Side-chain changes in a minibinder designed against a HigA-family antidote protein

Target, a HigA-family addiction module antidote protein from Pseudomonadota: MTIRRQDVDAGRIDFKDMMRGSRKVYLPHPGRILMQEWLEPLDISAYRLAHELAVPLSRISAILNGKRSISADTALRLARFFSTSPNLWLGLQQAYDLDQERRLSGRQIESAVHPLGREAA

Starting binder, 67 residues: DIEKLRDLIRRLRQYISQLEYEVDLVANGEVESPEERAQAINMIGTLILLITMLTRRIIRLVEEMNQ

The predicted pose of the binder on its target:
Amino acid sequence: MTIRRQDVDAGRIDFKDMMRGSRKVYLPHPGRILMQEWLEPLDISAYRLAHELAVPLSRISAILNGKRSISADTALRLARFFSTSPNLWLGLQQAYDLDQERRLSGRQIESAVHPLGREAA
Amino acid sequence: DIEKLRDLIRRLRQYISQLEYEVDLVANGEVESPEERAQAINMIGTLILLITMLTRRIIRLVEEMNQ
């Protein structure tokens, strides 16, 4: 879908509505980013990662398959092992969670919940 | 090898597009709180790291293809 500047200026297209599904590129689950950008190039298996992080393999497998969030505990362990900040992992998880929820419930939330300044008056 | 290069380029484009979105949020004052600004700045740093790592992988792959 192509958005023209004149449509935006005239108020005919709301960028927030468009961000929910047709224009914005969404990041994958942080487990996929971990697999693709760290484990694969470094040839580190899920088994080895679980051992190096001192956590159950089932936790690592679930994160890599997108079934489990990266917790603060896991983020600290990843940060130490890969020499990143913990905020890298927590930030990726937060962005994913917000994007996912906006896609699932965004319109419903906007209908049900109103900004304080508008409703409190 | 070509398929792998295409995949790396696709991921690179994805990270760059998200980076532009985050920069636009901060630059245009569209963040609603100091917390949201800090989150966007953190994401900018994360995306720059991912782009840097991926660019290095692309360079290595192209060098291997020339061997």
């Amino acid at each position: 879908m192509t958005i023209r500047r004149q449509d935006v200026d005239a108020g005919r297209i709301d960028f927030k509505d468009m961000m929910r599904g047709s224009r914005k590129v969404y990041l994958p689950h942080p487990g996929r980013i971990l697999m693709q950008e760290w484990l694969e190039p470094l040839d580190i298996s899920a088994y080895r990662l679980a051992h190096e992080l001192a956590v159950p393999l089932s936790r690592i497998s679930a994160i890599l398959n997108g079934k489990r969030s990266i917790s603060a505990d896991t983020a600290l362990r990843l940060a130490r092992f890969f020499s990143t900040s913990p905020n890298l992992w927590l930030g990726l998880q937060q962005a994913y969670d917000l994007d996912q929820e906006r896609r699932l419930s965004g319109r419903q939330i906007e209908s049900a919940v109103h900004p304080l300044g508008r409703e409190a008056a | 090898d070509i398929e792998k290069l295409r995949d790396l380029i696709r991921r690179l484009r994805q990270y760059i597009s998200q980076l532009e979105y985050e920069v636009d949020l901060v630059a245009n004052g569209e963040v609603e709180s100091p917390e949201e600004r800090a989150q966007a700045i953190n994401m900018i740093g994360t995306l720059i790291l991912l782009i840097t790592m991926l660019t290095r992988r692309i360079i290595r792959l192209v060098e291997e293809m020339n061997q």

The site on the target comprised a loop from Lys24 to Pro28, a helical stretch bearing Ile33, Gln36, Glu37, Trp38, Glu40 and Pro41, and a helical surface from Asn87 to Ala95. The binder's first helix followed the loop, its second covered the largely hydrophobic surface around Trp38, Leu88 and Leu92, and both reached Glu37. All structures and outcomes here were model predictions, not experimental results. Each mutant was made from, and compared with, the best design so far, called the working design.

1. The first mutant was p.Ser17Ala/p.Gln39His/p.Thr46Ala. Binder Ser17 had rested on target Val25, Gln39 had hydrogen-bonded to Gln94, and Thr46 had lain against Leu88 and Leu92. These changes left predicted affinity about the same, and the starting design was retained. Ala17 still met Val25, and His39 kept the hydrogen bond while adding target Gly91, but the smaller Ala46 only grazed Leu88. Gains and losses may have cancelled.

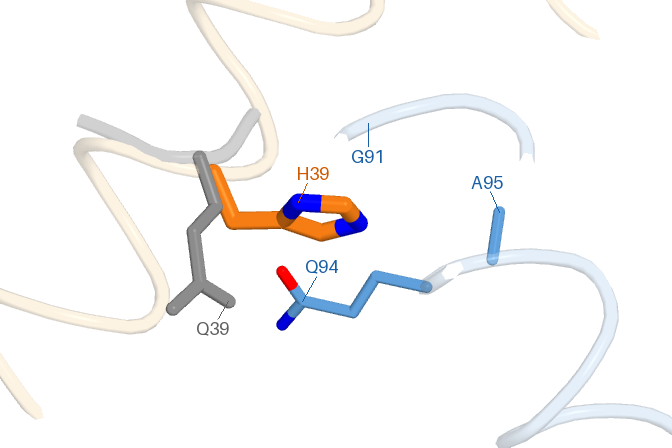
The p.Gln39His change beside target Gly91, Gln94 and Ala95, with the old side chain gray, the new one orange and target residues blue. In every panel, a dashed line is a polar contact in that particular model; the text follows the consensus of the predictions, so the two can differ.

2. In p.Gln18Asn/p.Glu35Gln, binder Gln18 had touched target Leu27, whereas Glu35 had no steady partner. The mutant was predicted to gain affinity and became the working design. Asn18 kept Leu27, reached Val25 and hydrogen-bonded to the Val25 backbone; Gln35 remained free. The shorter amide probably suited the loop's backbone better, although neither change was tested alone.

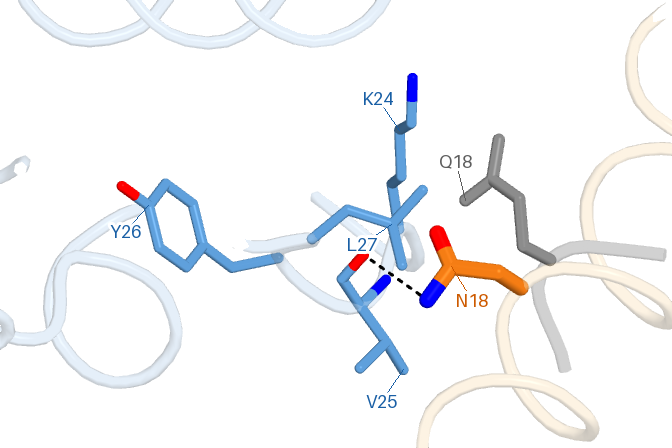
The p.Gln18Asn change beside target Lys24 to Leu27.

3. Next came p.Arg11Pro/p.Met43Val/p.Leu50Glu. Binder Arg11 had bonded to the target's Gln36 backbone and Glu37 carboxylate, Met43 had touched Leu92, and Leu50 had nestled among Ile33, Glu37 and Trp38. Modelled binding was far weaker. The mutant could not be placed reliably. Proline may have disrupted the first helix, and Glu50 would have brought a negative charge into a partly hydrophobic patch beside another acid.

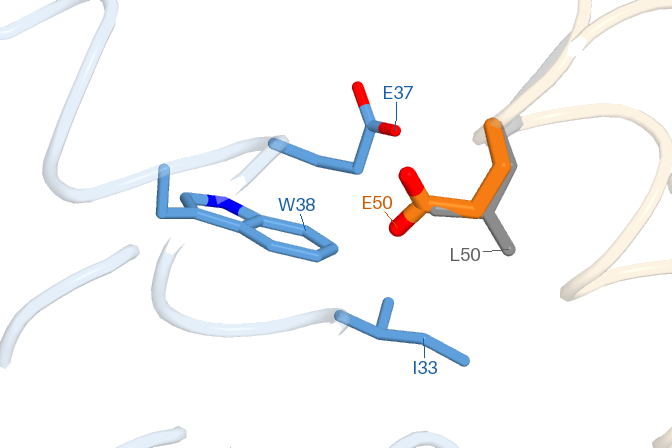
The p.Leu50Glu change, overlaid on the earlier pose, with target Ile33, Glu37 and Trp38.

4. In p.Tyr21Leu/p.Met53Glu, binder Tyr21 had leaned on target Lys24, and Met53 on Glu37 and Trp38. The changes greatly decreased predicted affinity. The binder shifted: Leu21 only brushed target Arg23, Glu53 met Trp38 and Thr84, and hydrogen bonds to the Tyr26 and Gln36 backbones disappeared. Repulsion between Glu53 and target Glu37 was one plausible cause.

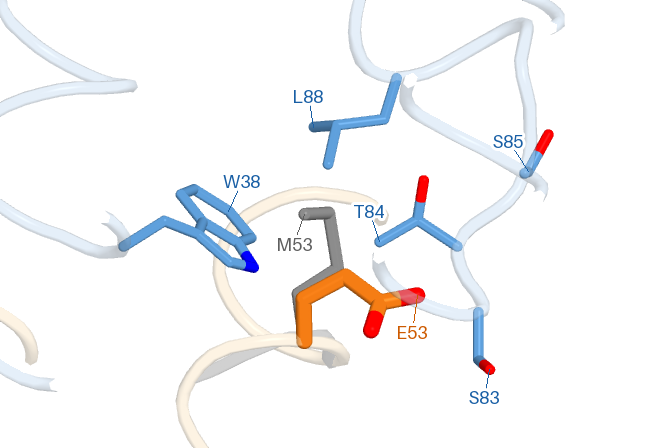
The p.Met53Glu change near target Trp38, Thr84 and Leu88, with the old binder overlaid on the new pose.

5. The p.Leu47Gln/p.Leu49Phe mutant replaced binder Leu47, which had lightly touched target Leu27, and Leu49, which had skimmed Trp38 and Leu88. It was expected to lose affinity. Phe49 pressed against Trp38 and Leu88, but Gln47 had no lasting partner, and the binder moved, separating Leu50 from target Ile33. Added bulk may have displaced the helix, or the polar glutamine may have loosened the hydrophobic face.

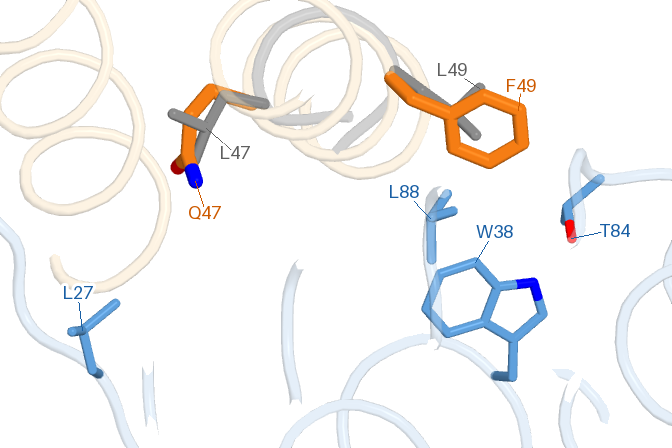
The p.Leu47Gln/p.Leu49Phe changes with target Leu27, Trp38 and Leu88.

6. The p.Arg11Gln/p.Tyr21Trp mutant altered the binder arginine bonded to target Gln36 and Glu37 and the tyrosine beside Lys24. Predicted binding was much weaker. No dependable binding arrangement emerged. Glutamine could not form the salt bridge, a likely liability, though the larger tryptophan may also have interfered.

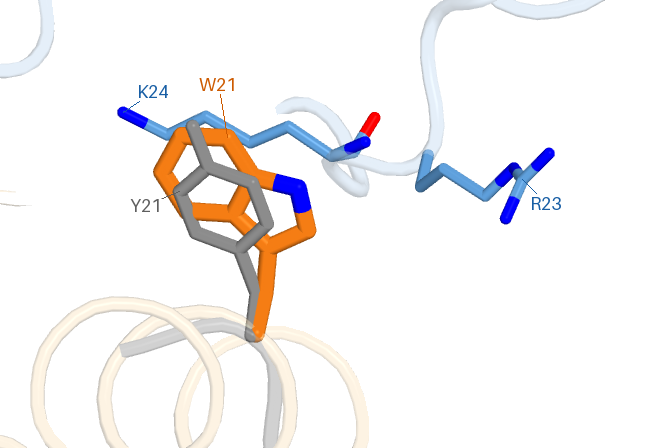
The p.Tyr21Trp change, overlaid on the earlier pose, with target Arg23 and Lys24.

7. In p.Ser17Val/p.Gln39Tyr/p.Arg57Asn, binder Ser17 had touched target Val25 and Gln39 had grazed Gln94, while Arg57 had engaged the Gln36 backbone, Glu37 and Pro41. The changes sharply reduced computed affinity. In a shifted pose, Val17 left the loop, Tyr39 just reached target Ala95 and Asn57 scarcely met Glu37. Short, neutral asparagine probably could not replace arginine's reach and charge.

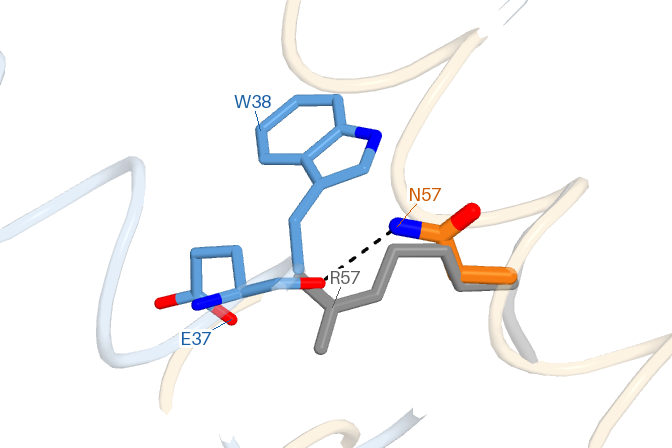
The p.Arg57Asn change near target Glu37 and Trp38, with the old binder overlaid on the new pose.

8. In p.Gln14Val/p.Glu22Tyr/p.Gln39His, binder Gln14 had hydrogen-bonded to the target's Tyr26 backbone, while Glu22 and Gln39 had lightly touched Lys24 and Gln94, respectively. The mutant was predicted to gain affinity and became the working design. Val14 settled against target Val25 and Leu27, Tyr22 brushed Lys24 and Ala95, and His39 lay on Gly91 and Gln94. Binder Arg11 also gained a salt bridge to target Glu40, and Met43 reached Ala95. Covering the loop's hydrophobic side chains may have outweighed the lost hydrogen bond, but no single change could be credited.

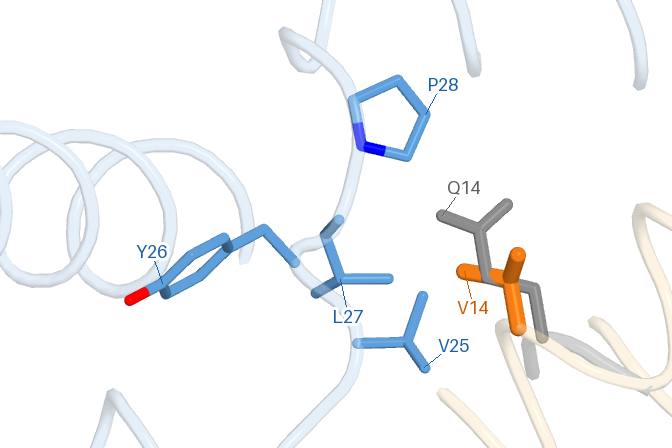
The p.Gln14Val change beside target Val25 to Pro28.

9. The p.Arg11Lys/p.Arg57Leu mutant replaced binder arginines that each bonded to the target's Gln36 backbone, Glu37 and Glu40. Modelled binding was far weaker. The binder's placement became uncertain. Leucine removed a charge, while lysine kept one but lacked the guanidinium group that can hold several oxygens at once; either could have mattered.

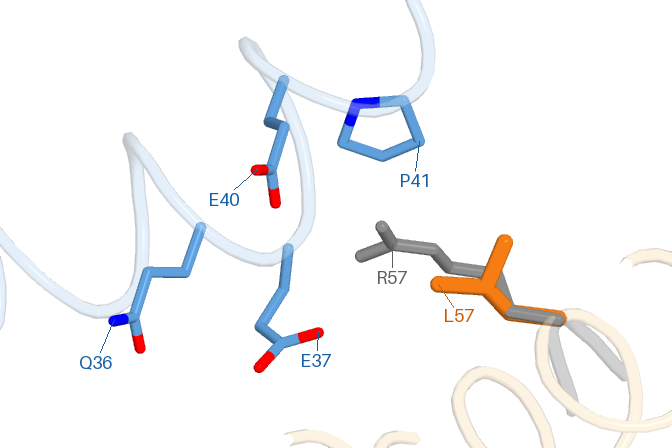
The p.Arg57Leu change, overlaid on the earlier pose, with target Gln36, Glu37, Glu40 and Pro41.

10. In p.Met43Phe/p.Leu47Pro, binder Met43 had covered target Gly91, Leu92 and Ala95, and Leu47 had skimmed Leu27. The changes greatly lowered predicted affinity. The pose moved, with Phe43 against target Asn87, Leu90, Gly91 and Gln94, Pro47 free, and binder Arg11 parted from the Gln36 backbone and Glu40. Proline probably distorted the second helix, and the rigid ring may have fitted less well than flexible methionine.

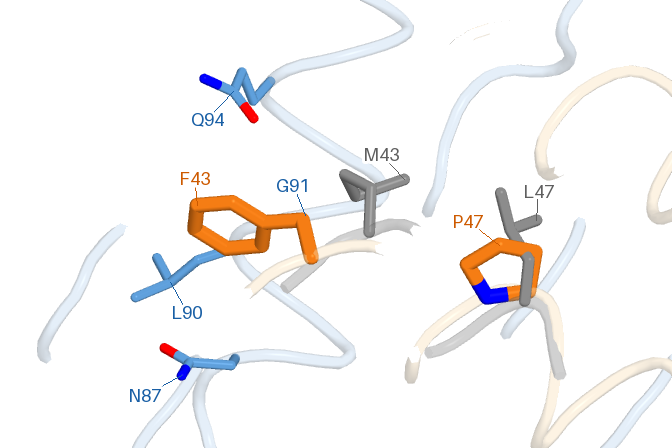
The p.Met43Phe/p.Leu47Pro changes with target Asn87, Leu90, Gly91 and Gln94, the old binder overlaid on the new pose.

11. In p.Tyr15Phe/p.Glu30Lys/p.Met53Val, binder Tyr15 had lain on target Leu27 and hydrogen-bonded to Glu37, the loop residue Glu30 had grazed Arg20, and Met53 had touched Glu37 and Trp38. The mutant was expected to lose much of its affinity. It yielded no trustworthy complex. The missing tyrosine hydroxyl, a positive charge near target Arg20 and valine's shorter reach were all possible causes.

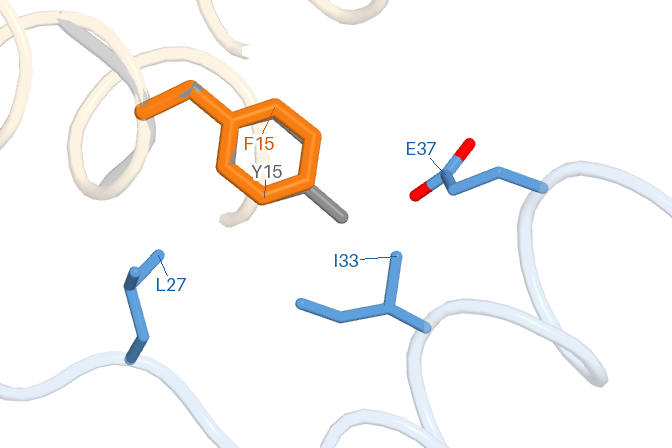
The p.Tyr15Phe change, overlaid on the earlier pose, with target Leu27, Ile33 and Glu37.

12. The p.Arg10Tyr/p.Glu36Trp mutant altered binder residues without steady target contacts. Predicted binding was about the same, and the working design stood. Tyr10 brushed target Val25, Trp36 met Leu98, and binder His39 gained a hydrogen bond to Gln94. The new aromatic contacts were perhaps too peripheral to help.

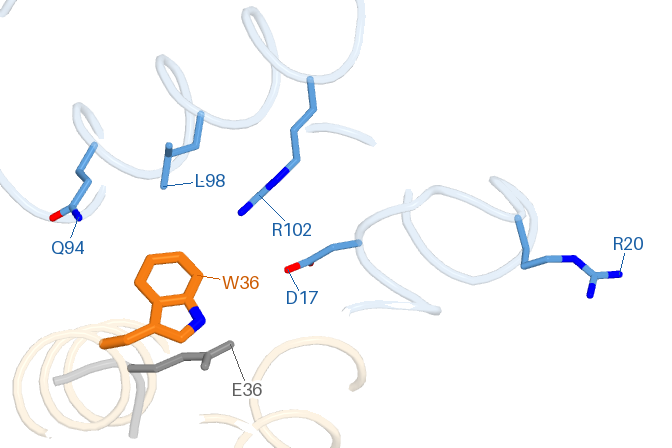
The p.Glu36Trp change near target Gln94, Leu98 and Arg102.

13. In p.Glu32Arg/p.Leu50Glu, the binder's loop residue Glu32 had lacked a regular partner, whereas Leu50 had sat among target Ile33, Glu37 and Trp38. The changes severely decreased computed affinity. No reliable pose was found. Since the third mutant shared Glu50 and fared similarly, an acid in this patch was the likelier cause, though it was never tested alone.

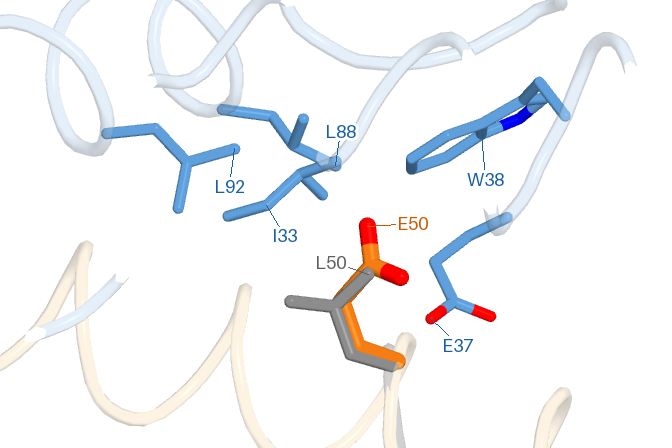
The p.Leu50Glu change, overlaid on the earlier pose, with target Ile33, Glu37, Trp38, Leu88 and Leu92.

14. In p.Leu25Asp/p.Glu36Met/p.Leu54Ile, binder Leu25 had grazed target Arg20, Glu36 had been free, and Leu54 had skimmed Glu37. The mutant was predicted roughly to keep the affinity of the working design and was not adopted. Asp25 found no partner, while Met36 and Ile54 lightly touched target Gln94 and Glu37, respectively. Binder Lys4, Arg11 and Arg57 lost their salt bridges to target Glu40, suggesting that these were dispensable.

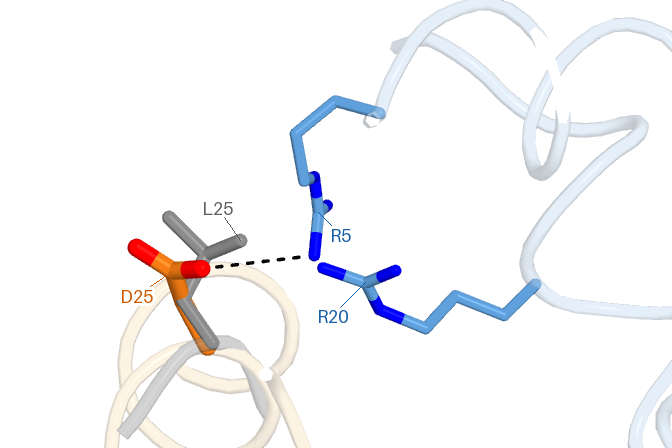
The p.Leu25Asp change near target Arg5 and Arg20, with the old binder overlaid on the new pose.

15. In p.Tyr15Arg/p.Ser17Val/p.Met53Ile, binder Tyr15 had linked target Leu27 and Glu37, Ser17 had touched Val25, and Met53 had met Glu37 and Trp38. Modelled binding was far weaker. The binder adopted a different pose, with Arg15 engaging target Gln36, Glu37 and Pro41, Val17 free, and Ile53 only brushing Trp38, Leu42 and Phe82. The new salt bridge apparently could not compensate for the original fit.

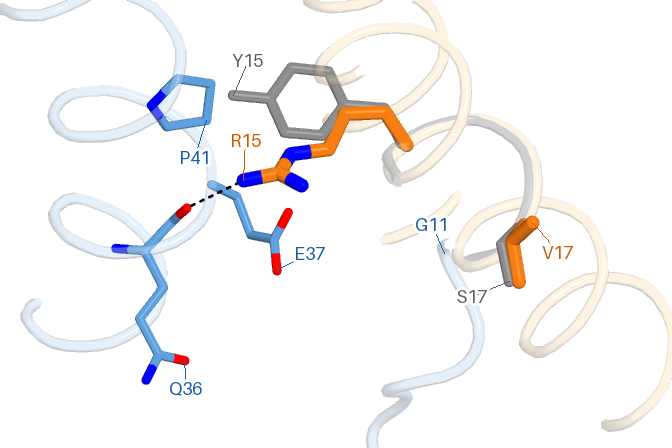
The p.Tyr15Arg/p.Ser17Val changes with target Gln36, Glu37 and Pro41, the old binder overlaid on the new pose.

16. In p.Arg10Gln/p.Val14Leu/p.Glu30Leu, binder Arg10 had been free, Val14 had covered target Val25 and Leu27, and Glu30 had grazed Arg20. The changes scarcely altered predicted affinity and were not kept. Gln10 remained free, Leu14 preserved the loop contacts, and Leu30 met target Lys16, while the Glu40 salt bridges again vanished. Position 14 seemed to accept either aliphatic side chain.

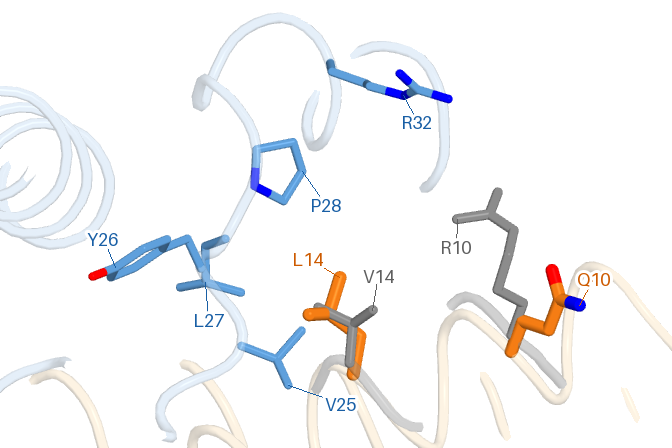
The p.Arg10Gln/p.Val14Leu changes with target Val25 to Pro28 and Arg32.

The best design overall was the eighth mutant, carrying p.Gln14Val/p.Gln18Asn/p.Glu22Tyr/p.Glu35Gln/p.Gln39His. It was predicted to bind far better than the starting design, with a confidently modelled interface.

Final binder: DIEKLRDLIRRLRVYISNLEYYVDLVANGEVESPQERAHAINMIGTLILLITMLTRRIIRLVEEMNQ

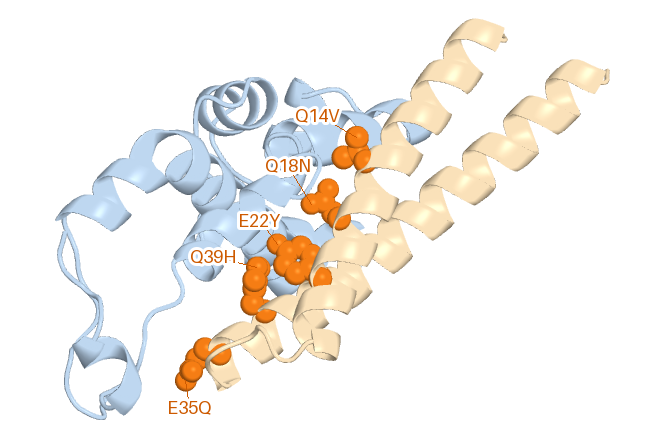
The final complex, with the target pale blue, the binder pale orange and side chains differing from the start as orange spheres.

With the caveat that changes were always tested in groups, the predictions favored binder arginines at 11 and 57 to hold the target's Gln36 backbone and Glu37, and Tyr15 to link Glu37 with Leu27; bridges to Glu40 seemed optional. Along the target loop, they favored valine or leucine at binder position 14, serine or alanine at 17, asparagine at 18 and tyrosine at 21. On the binder's second helix, they favored hydrophobic Leu50 and Met53 beside target Trp38, flexible Met43 over Gly91, Leu92 and Ala95, and the unchanged Asn42 bonded to the Asn87 backbone, with His39 accommodated beside Gln94. They argued against acids at binder positions 50 and 53, valine at 17, prolines within the helices and replacement of either anchoring arginine, and offered little reward for extra hydrophobic bulk at the rim.